Substitutions in a nanobody against a Paenibacillus DUF1330 protein

Our target is a DUF1330 domain-containing protein from Paenibacillus, or possibly one domain of it. The site is made mostly of helices and loops, and mixes acidic side chains with hydrophobic ones.

The target sequence is: MYICFAEYCITPEHRQAYLAYSAQVARQGESAPTIYEGTDQPNVFVELWTAPTEAEAEVIKQERLSEQSPWHRIKEWVEGGEAKVHVWTFRPISSAIPE

The binder is a nanobody, which starts as: QVQLQESGGGLVQAGGSLRLSCAASGRTFSTYIMGWYRQAPGKEREFVATIFSTGYAYYADSVKGRFTISRDNAKNTVYLQMNSLKPEDTAVYYCAATNYSKGFSSNVANLNPDYWGQGTQVTVSS

Co-folded model of the target and the binder:
């Protein structure tokens, strides 16, 4: 499985709004990310998106970066704004077959 | 290599509903952003709605709240549910597919789709 990661820090005063919004937005799609918070970094969140191929993971990344994605709005609550929303794709390591 | 075929258009009274379907052929459906566009007589083709590969949707302001785009990846089909139709919704509606795999930094309302359907006429009488 390939993955697309989106990582950012939510300002403390917006934590509640972020959690409520992300839960609401997740229900609007067919595939939602799994979201994690840093165990030693409060308000640092990671969205984990999965895809069976590199091409599909790249599509998810480009969609996530789109101004019209409902996930894009999260930048309004990110410490440092849009520039601090980091999105990458990753391949599986070792003998795993990506397709 | 993607072929798109719309269906479901027709004549309907204002306030009524229609559901458009777009059947896509091809095994790369999951790597395409799908969308609906429309063109009224004498006007330029305009964006109506798009649906991401993950199922998240975006709408033109003129249809938000009235139209719903959806996709069924198992059937390679995209739908447009149109409610509360108005005479100004009269147009030929086109299904379109855009390949996102080569990067994308522009507004999804300004995509340059790679493939288009033949169009289906929607006529809303007052």
């Amino acid at each position: 499985m390939y993955i697309c990661f989106a990582e950012y820090c939510i300002t403390p005063e917006h934590r509640q709004a972020y959690l409520a919004y992300s839960a609401q937005v997740a229900r609007q799609g067919e595939s939602a990310p799994t979201i994690y918070e840093g165990t030693d970094q409060p308000n640092v969140f990671v969205e984990l998106w999965t895809a069976p191929t590199e091409a599909e993971a790249e599509v998810i990344k480009q969609e996530r970066l789109s101004e019209q994605s409902p996930w894009h709005r999260i930048k309004e609550w990110v410490e440092g704004g849009e520039a601090k929303v980091h999105v990458w794709t990753f391949r599986p390591i070792s003998s795993a077959i990506p397709e | 290599q993607v072929q798109l075929q719309e269906s479901g258009g027709g004549l309907v009274q204002a306030g009524g509903s229609l559901r458009l379907s777009c059947a896509a052929s091809g095994r790369t459906f999951s790597t395409y952003i799908m969308g609906w566009y429309r063109q009224a007589p004498g006007k330029e083709r305009e964006f109506v709605a798009t649906i991401f590969s993950t199922g998240y949707a975006y709408y033109a302001d003129s249809v938000k709240g009235r139209f719903t785009i959806s996709r069924d990846n198992a059937k390679n089909t995209v739908y447009l549910q149109m409610n509360s139709l108005k005479p100004e919704d009269t147009a030929v509606y086109y299904c379109a597919a855009t390949n996102y795999s080569k990067g994308f930094s522009s507004n999804v309302a300004n995509l340059n789709p790679d493939y288009w359907g033949q169009g289906t006429q929607v006529t809303v009488s007052s």

Residues are numbered sequentially along each chain, without an antibody scheme. On the target, the site takes in V25 through P33, the strand residue W49, a helical face from A55 to L65, the loop from S66 to S69, and residues beyond it, including P70 and W71. All structures and outcomes here are computed rather than measured, with each effect coming from a comparison of how predicted interfaces score. Every trial is built on the best design so far, which we call the reference, and judged against it. Substitutions are always in the binder.

We begin with F52→L in CDR2, which is far inferior by the score. The phenylalanine lies against target E63, Q68 and S69, and with leucine the binder cannot be placed reliably. A broad, flat ring probably covers this stretch in a way that a smaller, branched side chain cannot.

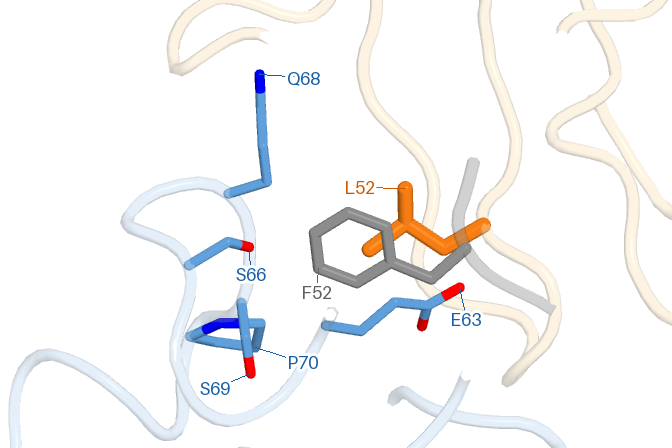
F52→L beside target E63, Q68 and S69, with the old side chain gray, the new one orange and target residues blue. The close-ups each come from a single predicted structure, whose polar contacts are dashed; the text counts only contacts that most of the models share.

Next, K102→P in CDR3 leaves the score about level. Neither lysine nor proline makes lasting contact with the target, which may be why the exchange matters so little. The reference keeps its lysine.

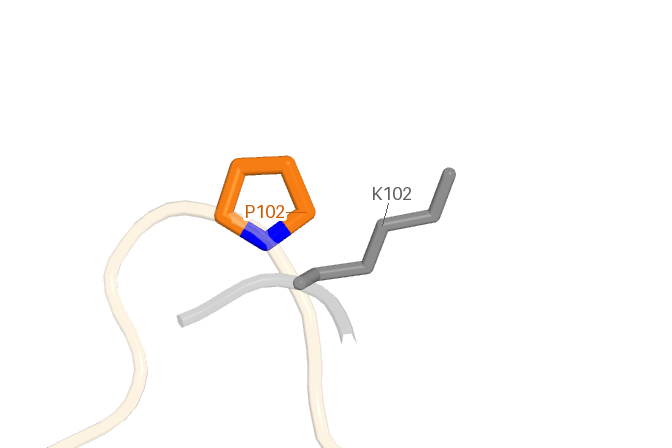
K102→P, with the old binder overlaid on the new pose and no target residue near enough to draw.

The third trial, T31→L/Y56→W, is expected to hurt greatly. In the reference, T31 of CDR1 touches target A55 and E56. Y56 of CDR2 nestles among target V25, Q28, G29, W49, P70 and W71, hydrogen bonding to W71 and the backbone of S31. The variant has no dependable pose. Tryptophan may be too bulky for that pocket, but this trial cannot separate the two substitutions.

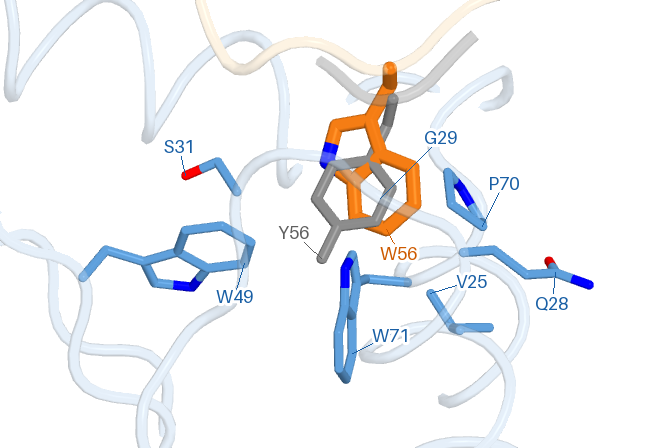
Y56→W among target V25, Q28, G29, S31, W49, P70 and W71.

S106→R/A109→L, in CDR3, is superior by the score. Neither original residue holds a steady contact. The arginine forms a salt bridge with target E82, and the position gains backbone hydrogen bonds with target S66 and E67, while the leucine still finds no regular partner. A positive charge suits this acidic neighborhood, so arginine is the likelier contributor, though it is not tested alone. Both substitutions enter the reference.

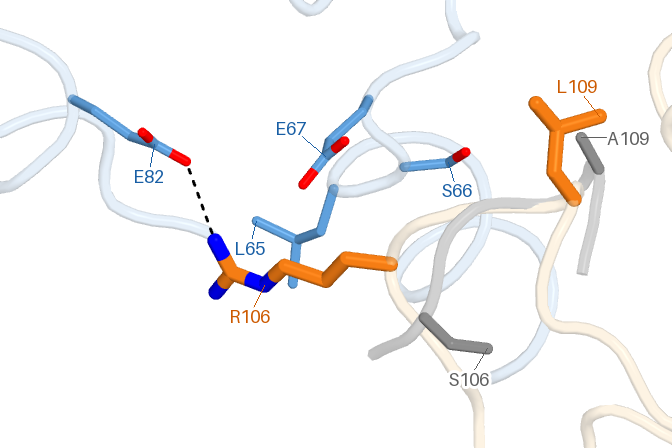
S106→R/A109→L with target L65, S66, E67 and E82.

With Y56→V, the design is far inferior. In the updated reference, the tyrosine fills the same pocket, now hydrogen bonding to the backbone of target V25 and A26 as well as to W71. Valine leaves the binder's placement uncertain, presumably because it has neither the reach of the ring nor a hydroxyl.

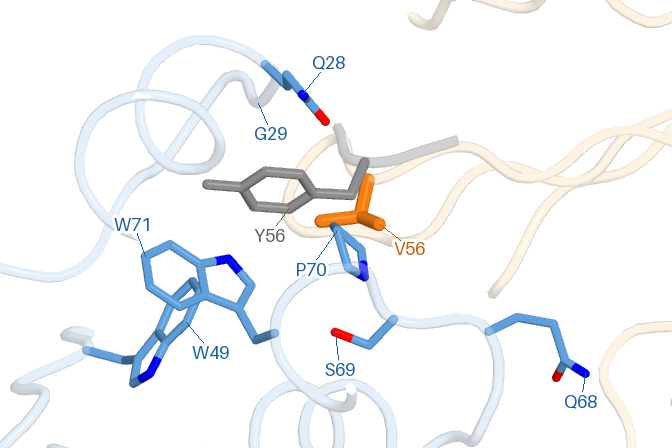
Y56→V, overlaid on the reference pose near target Q28, G29, W49, P70 and W71.

V108→Q, in CDR3, is expected to hurt badly. Valine rests against target Q68 and makes a backbone hydrogen bond to it, whereas glutamine keeps no consistent contact. The losses spread: binder S30 and F104 stop packing against target E56 and Q62, respectively, and binder Y56 loses its hydrogen bond to target V25. This suggests that the compact valine helps seat the whole nanobody.

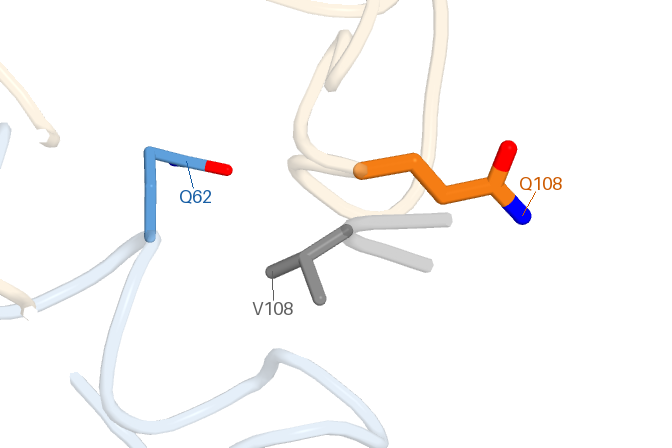
V108→Q with target Q62, the old binder overlaid on the new pose.

Back in CDR2, S53→F/Y56→A proves far inferior by the score. Binder S53 hydrogen bonds to target E63 through both side chain and backbone. Phenylalanine has no hydroxyl to offer that carboxylate, and alanine would leave the tyrosine's pocket largely empty. Either could explain why no convincing complex emerges.

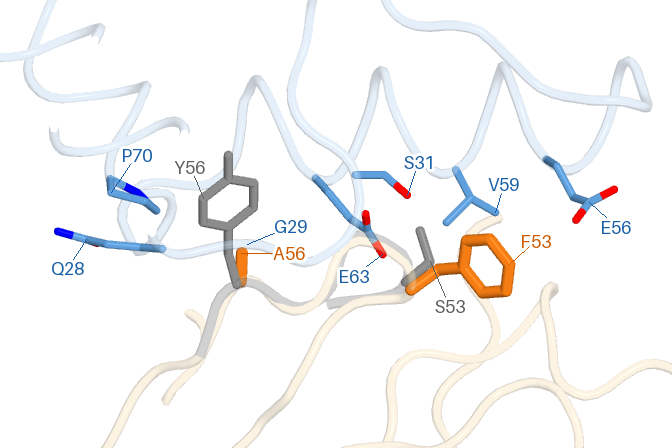
S53→F/Y56→A on the reference pose, with target Q28, G29, E56, V59, E63 and P70.

The pair S30→Y/Y56→M is expected to hurt severely. S30, in CDR1, touches target E56 and hydrogen bonds to it, and a tyrosine might crowd that spot. Methionine at 56 stays hydrophobic but gives up the ring and its hydroxyl. The resulting pose is unreliable, and we cannot divide the blame.

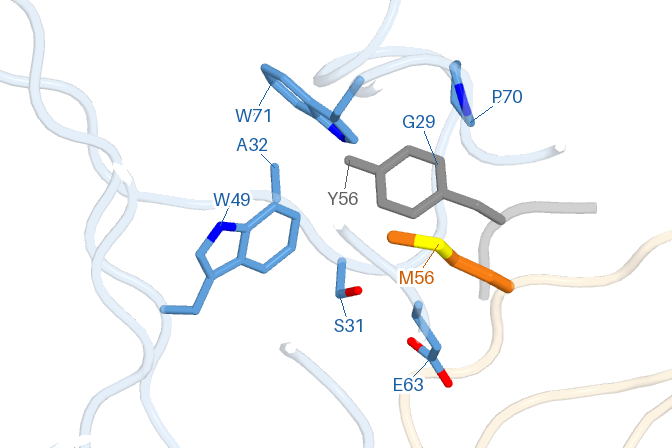
Y56→M with target G29, S31, A32, W49, E63, P70 and W71.

Trial nine is V108→P, and it is far inferior. The valine's hold on target Q68 gives way to a complex too uncertain to interpret. Proline restricts the backbone and lacks an amide hydrogen, so it may disturb the loop's shape or its hydrogen bonding. Being small and nonpolar is apparently not enough here.

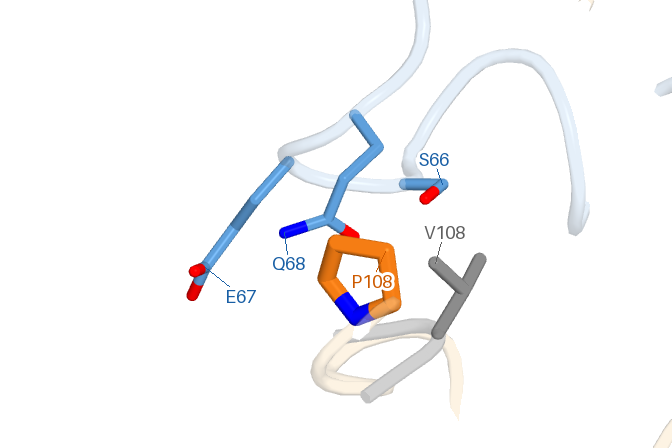
V108→P on the reference pose, beside target S66, E67 and Q68.

For Y56→R/Y58→N, both in CDR2, the score is again far inferior, and no trustworthy pose appears. Arginine would bring a charge into the largely hydrophobic pocket around target W49 and W71, while asparagine removes the ring that leans on target Q68. Both are plausible costs.

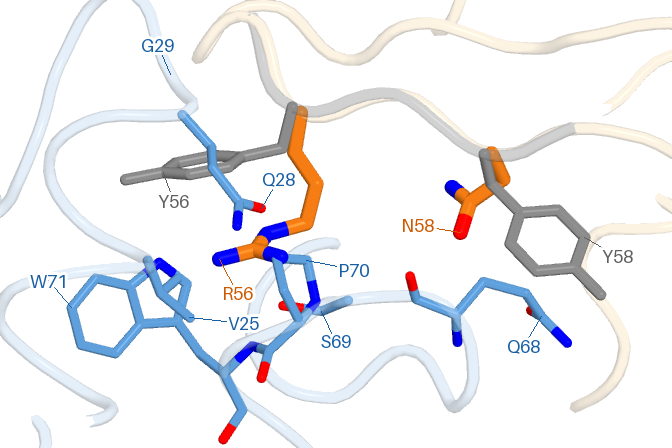
Y56→R/Y58→N on the reference pose, with target V25, Q28, Q68, P70 and W71.

Y58→P, by itself, is expected to hurt greatly. The tyrosine's contact is with target Q68 alone, yet the variant has no well-defined placement. The missing ring may matter, but proline could also distort the backbone supporting CDR2.

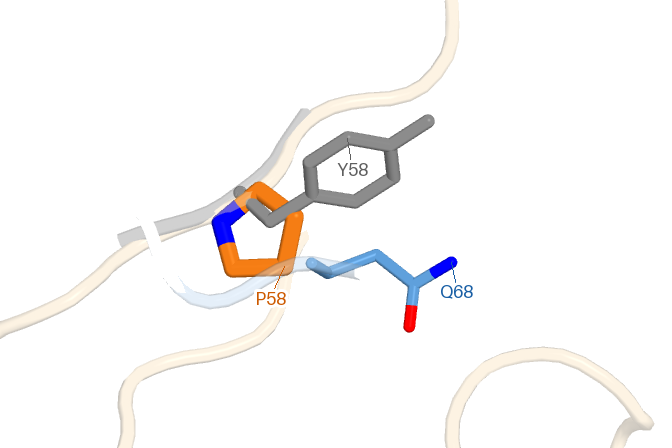
Y58→P on the reference pose, next to target Q68.

Then comes Y56→L/F104→L, far inferior by the score. It replaces the ring in the pocket by target W71 and the CDR3 ring against target Q62, and the binder's position becomes uncertain. The result with valine makes position 56 the natural suspect, although position 104 may contribute.

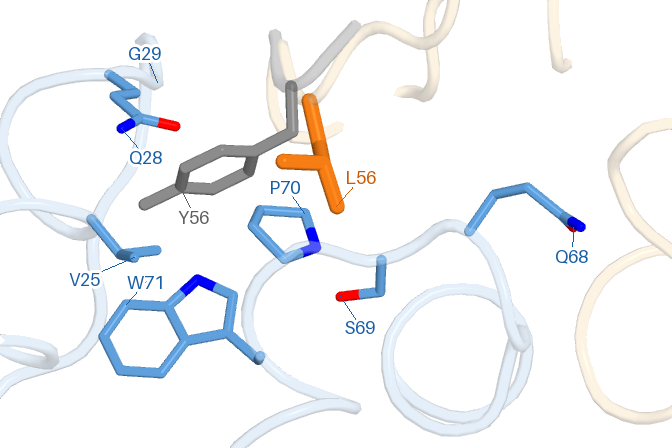
Y56→L on the reference pose, near target V25, Q28, G29, P70 and W71.

F104→L/R106→G is inferior, by a more moderate margin. Leucine only grazes target Q62. Glycine preserves the backbone hydrogen bonds with target S66 and E67 but loses the salt bridge to E82, and binder S30 no longer packs against target E56. Since those backbone bonds survive, the cost probably lies in the lost ring, the lost charge, or both.

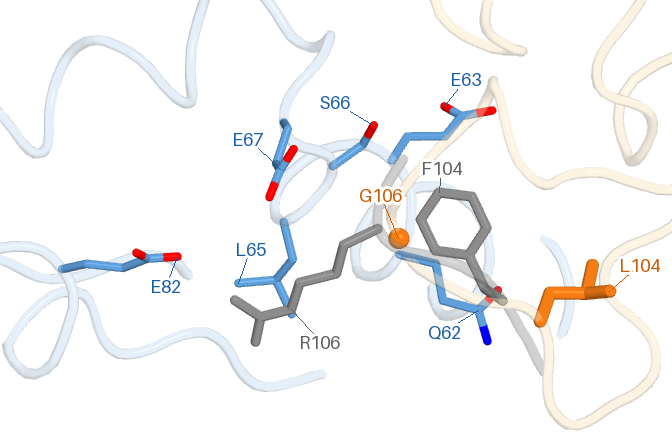
F104→L/R106→G with target Q62, L65, S66, E67 and E82.

Now T31→L is tried alone, and it is expected to help. The threonine touches target A55 and V59 in the current reference, while leucine lies against A55 and E56. Elsewhere, binder I33 gains contact with target E63, and binder Y56 gives up its hydrogen bond to target V25. The larger nonpolar side chain may settle CDR1 more snugly on the helix. Leucine is carried forward, and its result points to tryptophan as the likely trouble in the third trial.

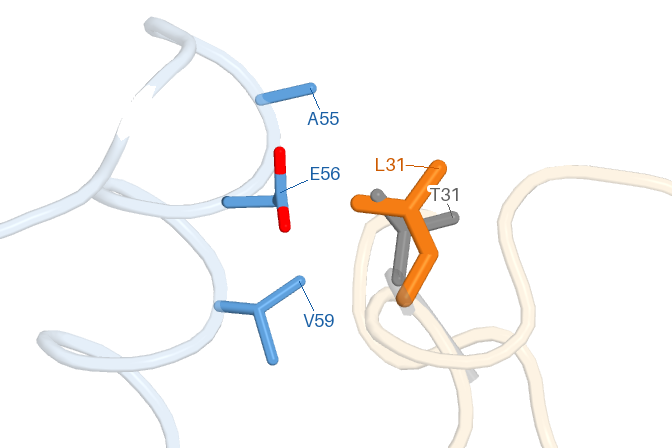
T31→L beside target A55, E56 and V59.

Y100→L, in CDR3, comes out superior by the score. Leucine keeps the tyrosine's contacts with target Q62 and E63 and adds V59, while binder L109 now reaches target Q68. This tyrosine makes no hydrogen bond to the target, so a leucine that fits against V59 may sacrifice little. The substitution joins the reference.

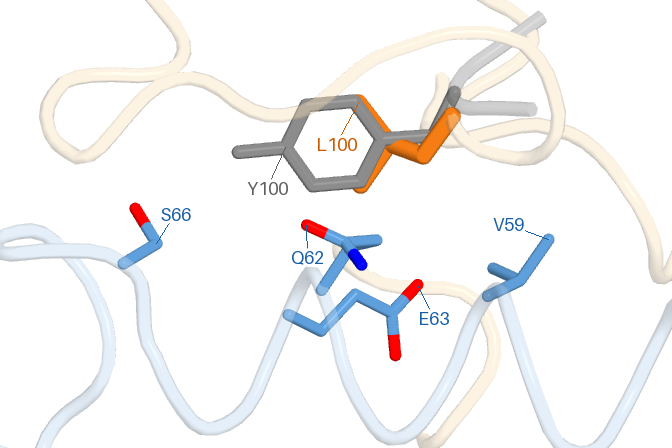
Y100→L with target V59, Q62, E63 and S66.

Y56→W/S101→N is expected to hurt a great deal. Tryptophan still touches target V25, Q28, G29 and P70, but loses W49, W71 and the tyrosine's hydrogen bonds. In CDR3, serine only brushes target A55, E58 and V59, whereas asparagine settles against E58, and the neighboring binder L100 loses target V59. A poor fit for tryptophan agrees with the earlier trials, though asparagine may share responsibility.

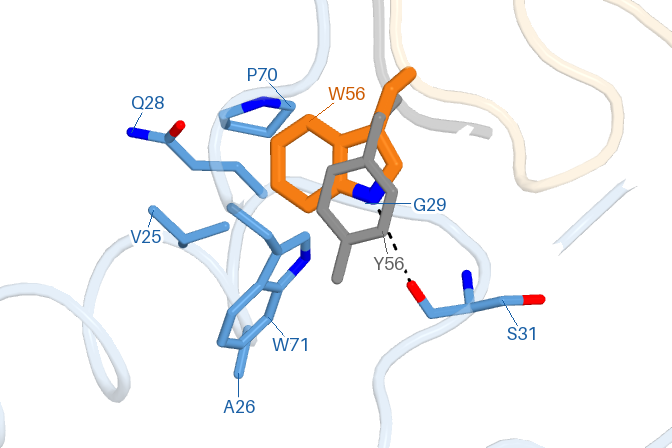
Y56→W among target V25, A26, Q28, G29, P70 and W71.

The best design overall therefore carries T31→L/Y100→L/S106→R/A109→L. It is far superior to the start by the score, and its interface is predicted with confidence.

Its sequence is: QVQLQESGGGLVQAGGSLRLSCAASGRTFSLYIMGWYRQAPGKEREFVATIFSTGYAYYADSVKGRFTISRDNAKNTVYLQMNSLKPEDTAVYYCAATNLSKGFSRNVLNLNPDYWGQGTQVTVSS

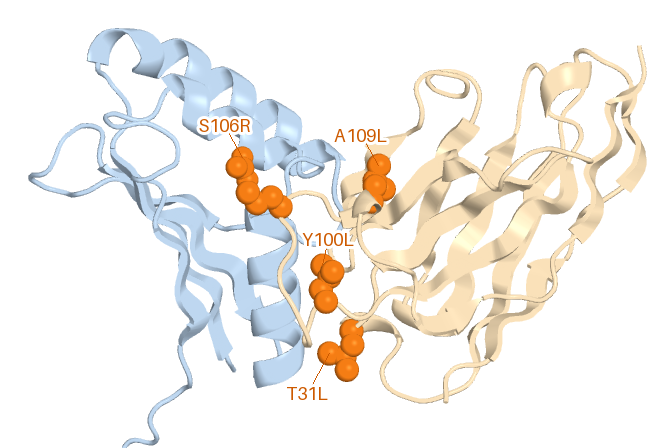
The final complex, with the target pale blue, the binder pale orange and the side chains that differ from the start as orange spheres.

So what does this target want from a binder? The predictions favor an aromatic CDR2, above all a tyrosine at 56 that fills the pocket by target W49, P70 and W71 and hydrogen bonds within it. Binder F52 and Y58 cover the region around target Q68. Small polar residues add hydrogen bonds, from binder S30 to target E56, S53 to target E63, and T54 to the backbone of target E30 and S31, although none of these is tested alone.

Along the target helix, the predictions favor leucines at binder positions 31 and 100. In the rest of CDR3 they favor valine at 108 against target Q68, flanked by N107 and L109. On evidence from paired substitutions, they also favor F104, which ends up against target L65, and arginine at 106, which finishes with salt bridges to target E67 and E82 despite the like charge of K75 nearby. They argue against replacing binder Y56, shrinking F52 to leucine, putting glutamine at 108, and introducing proline at 58 or 108.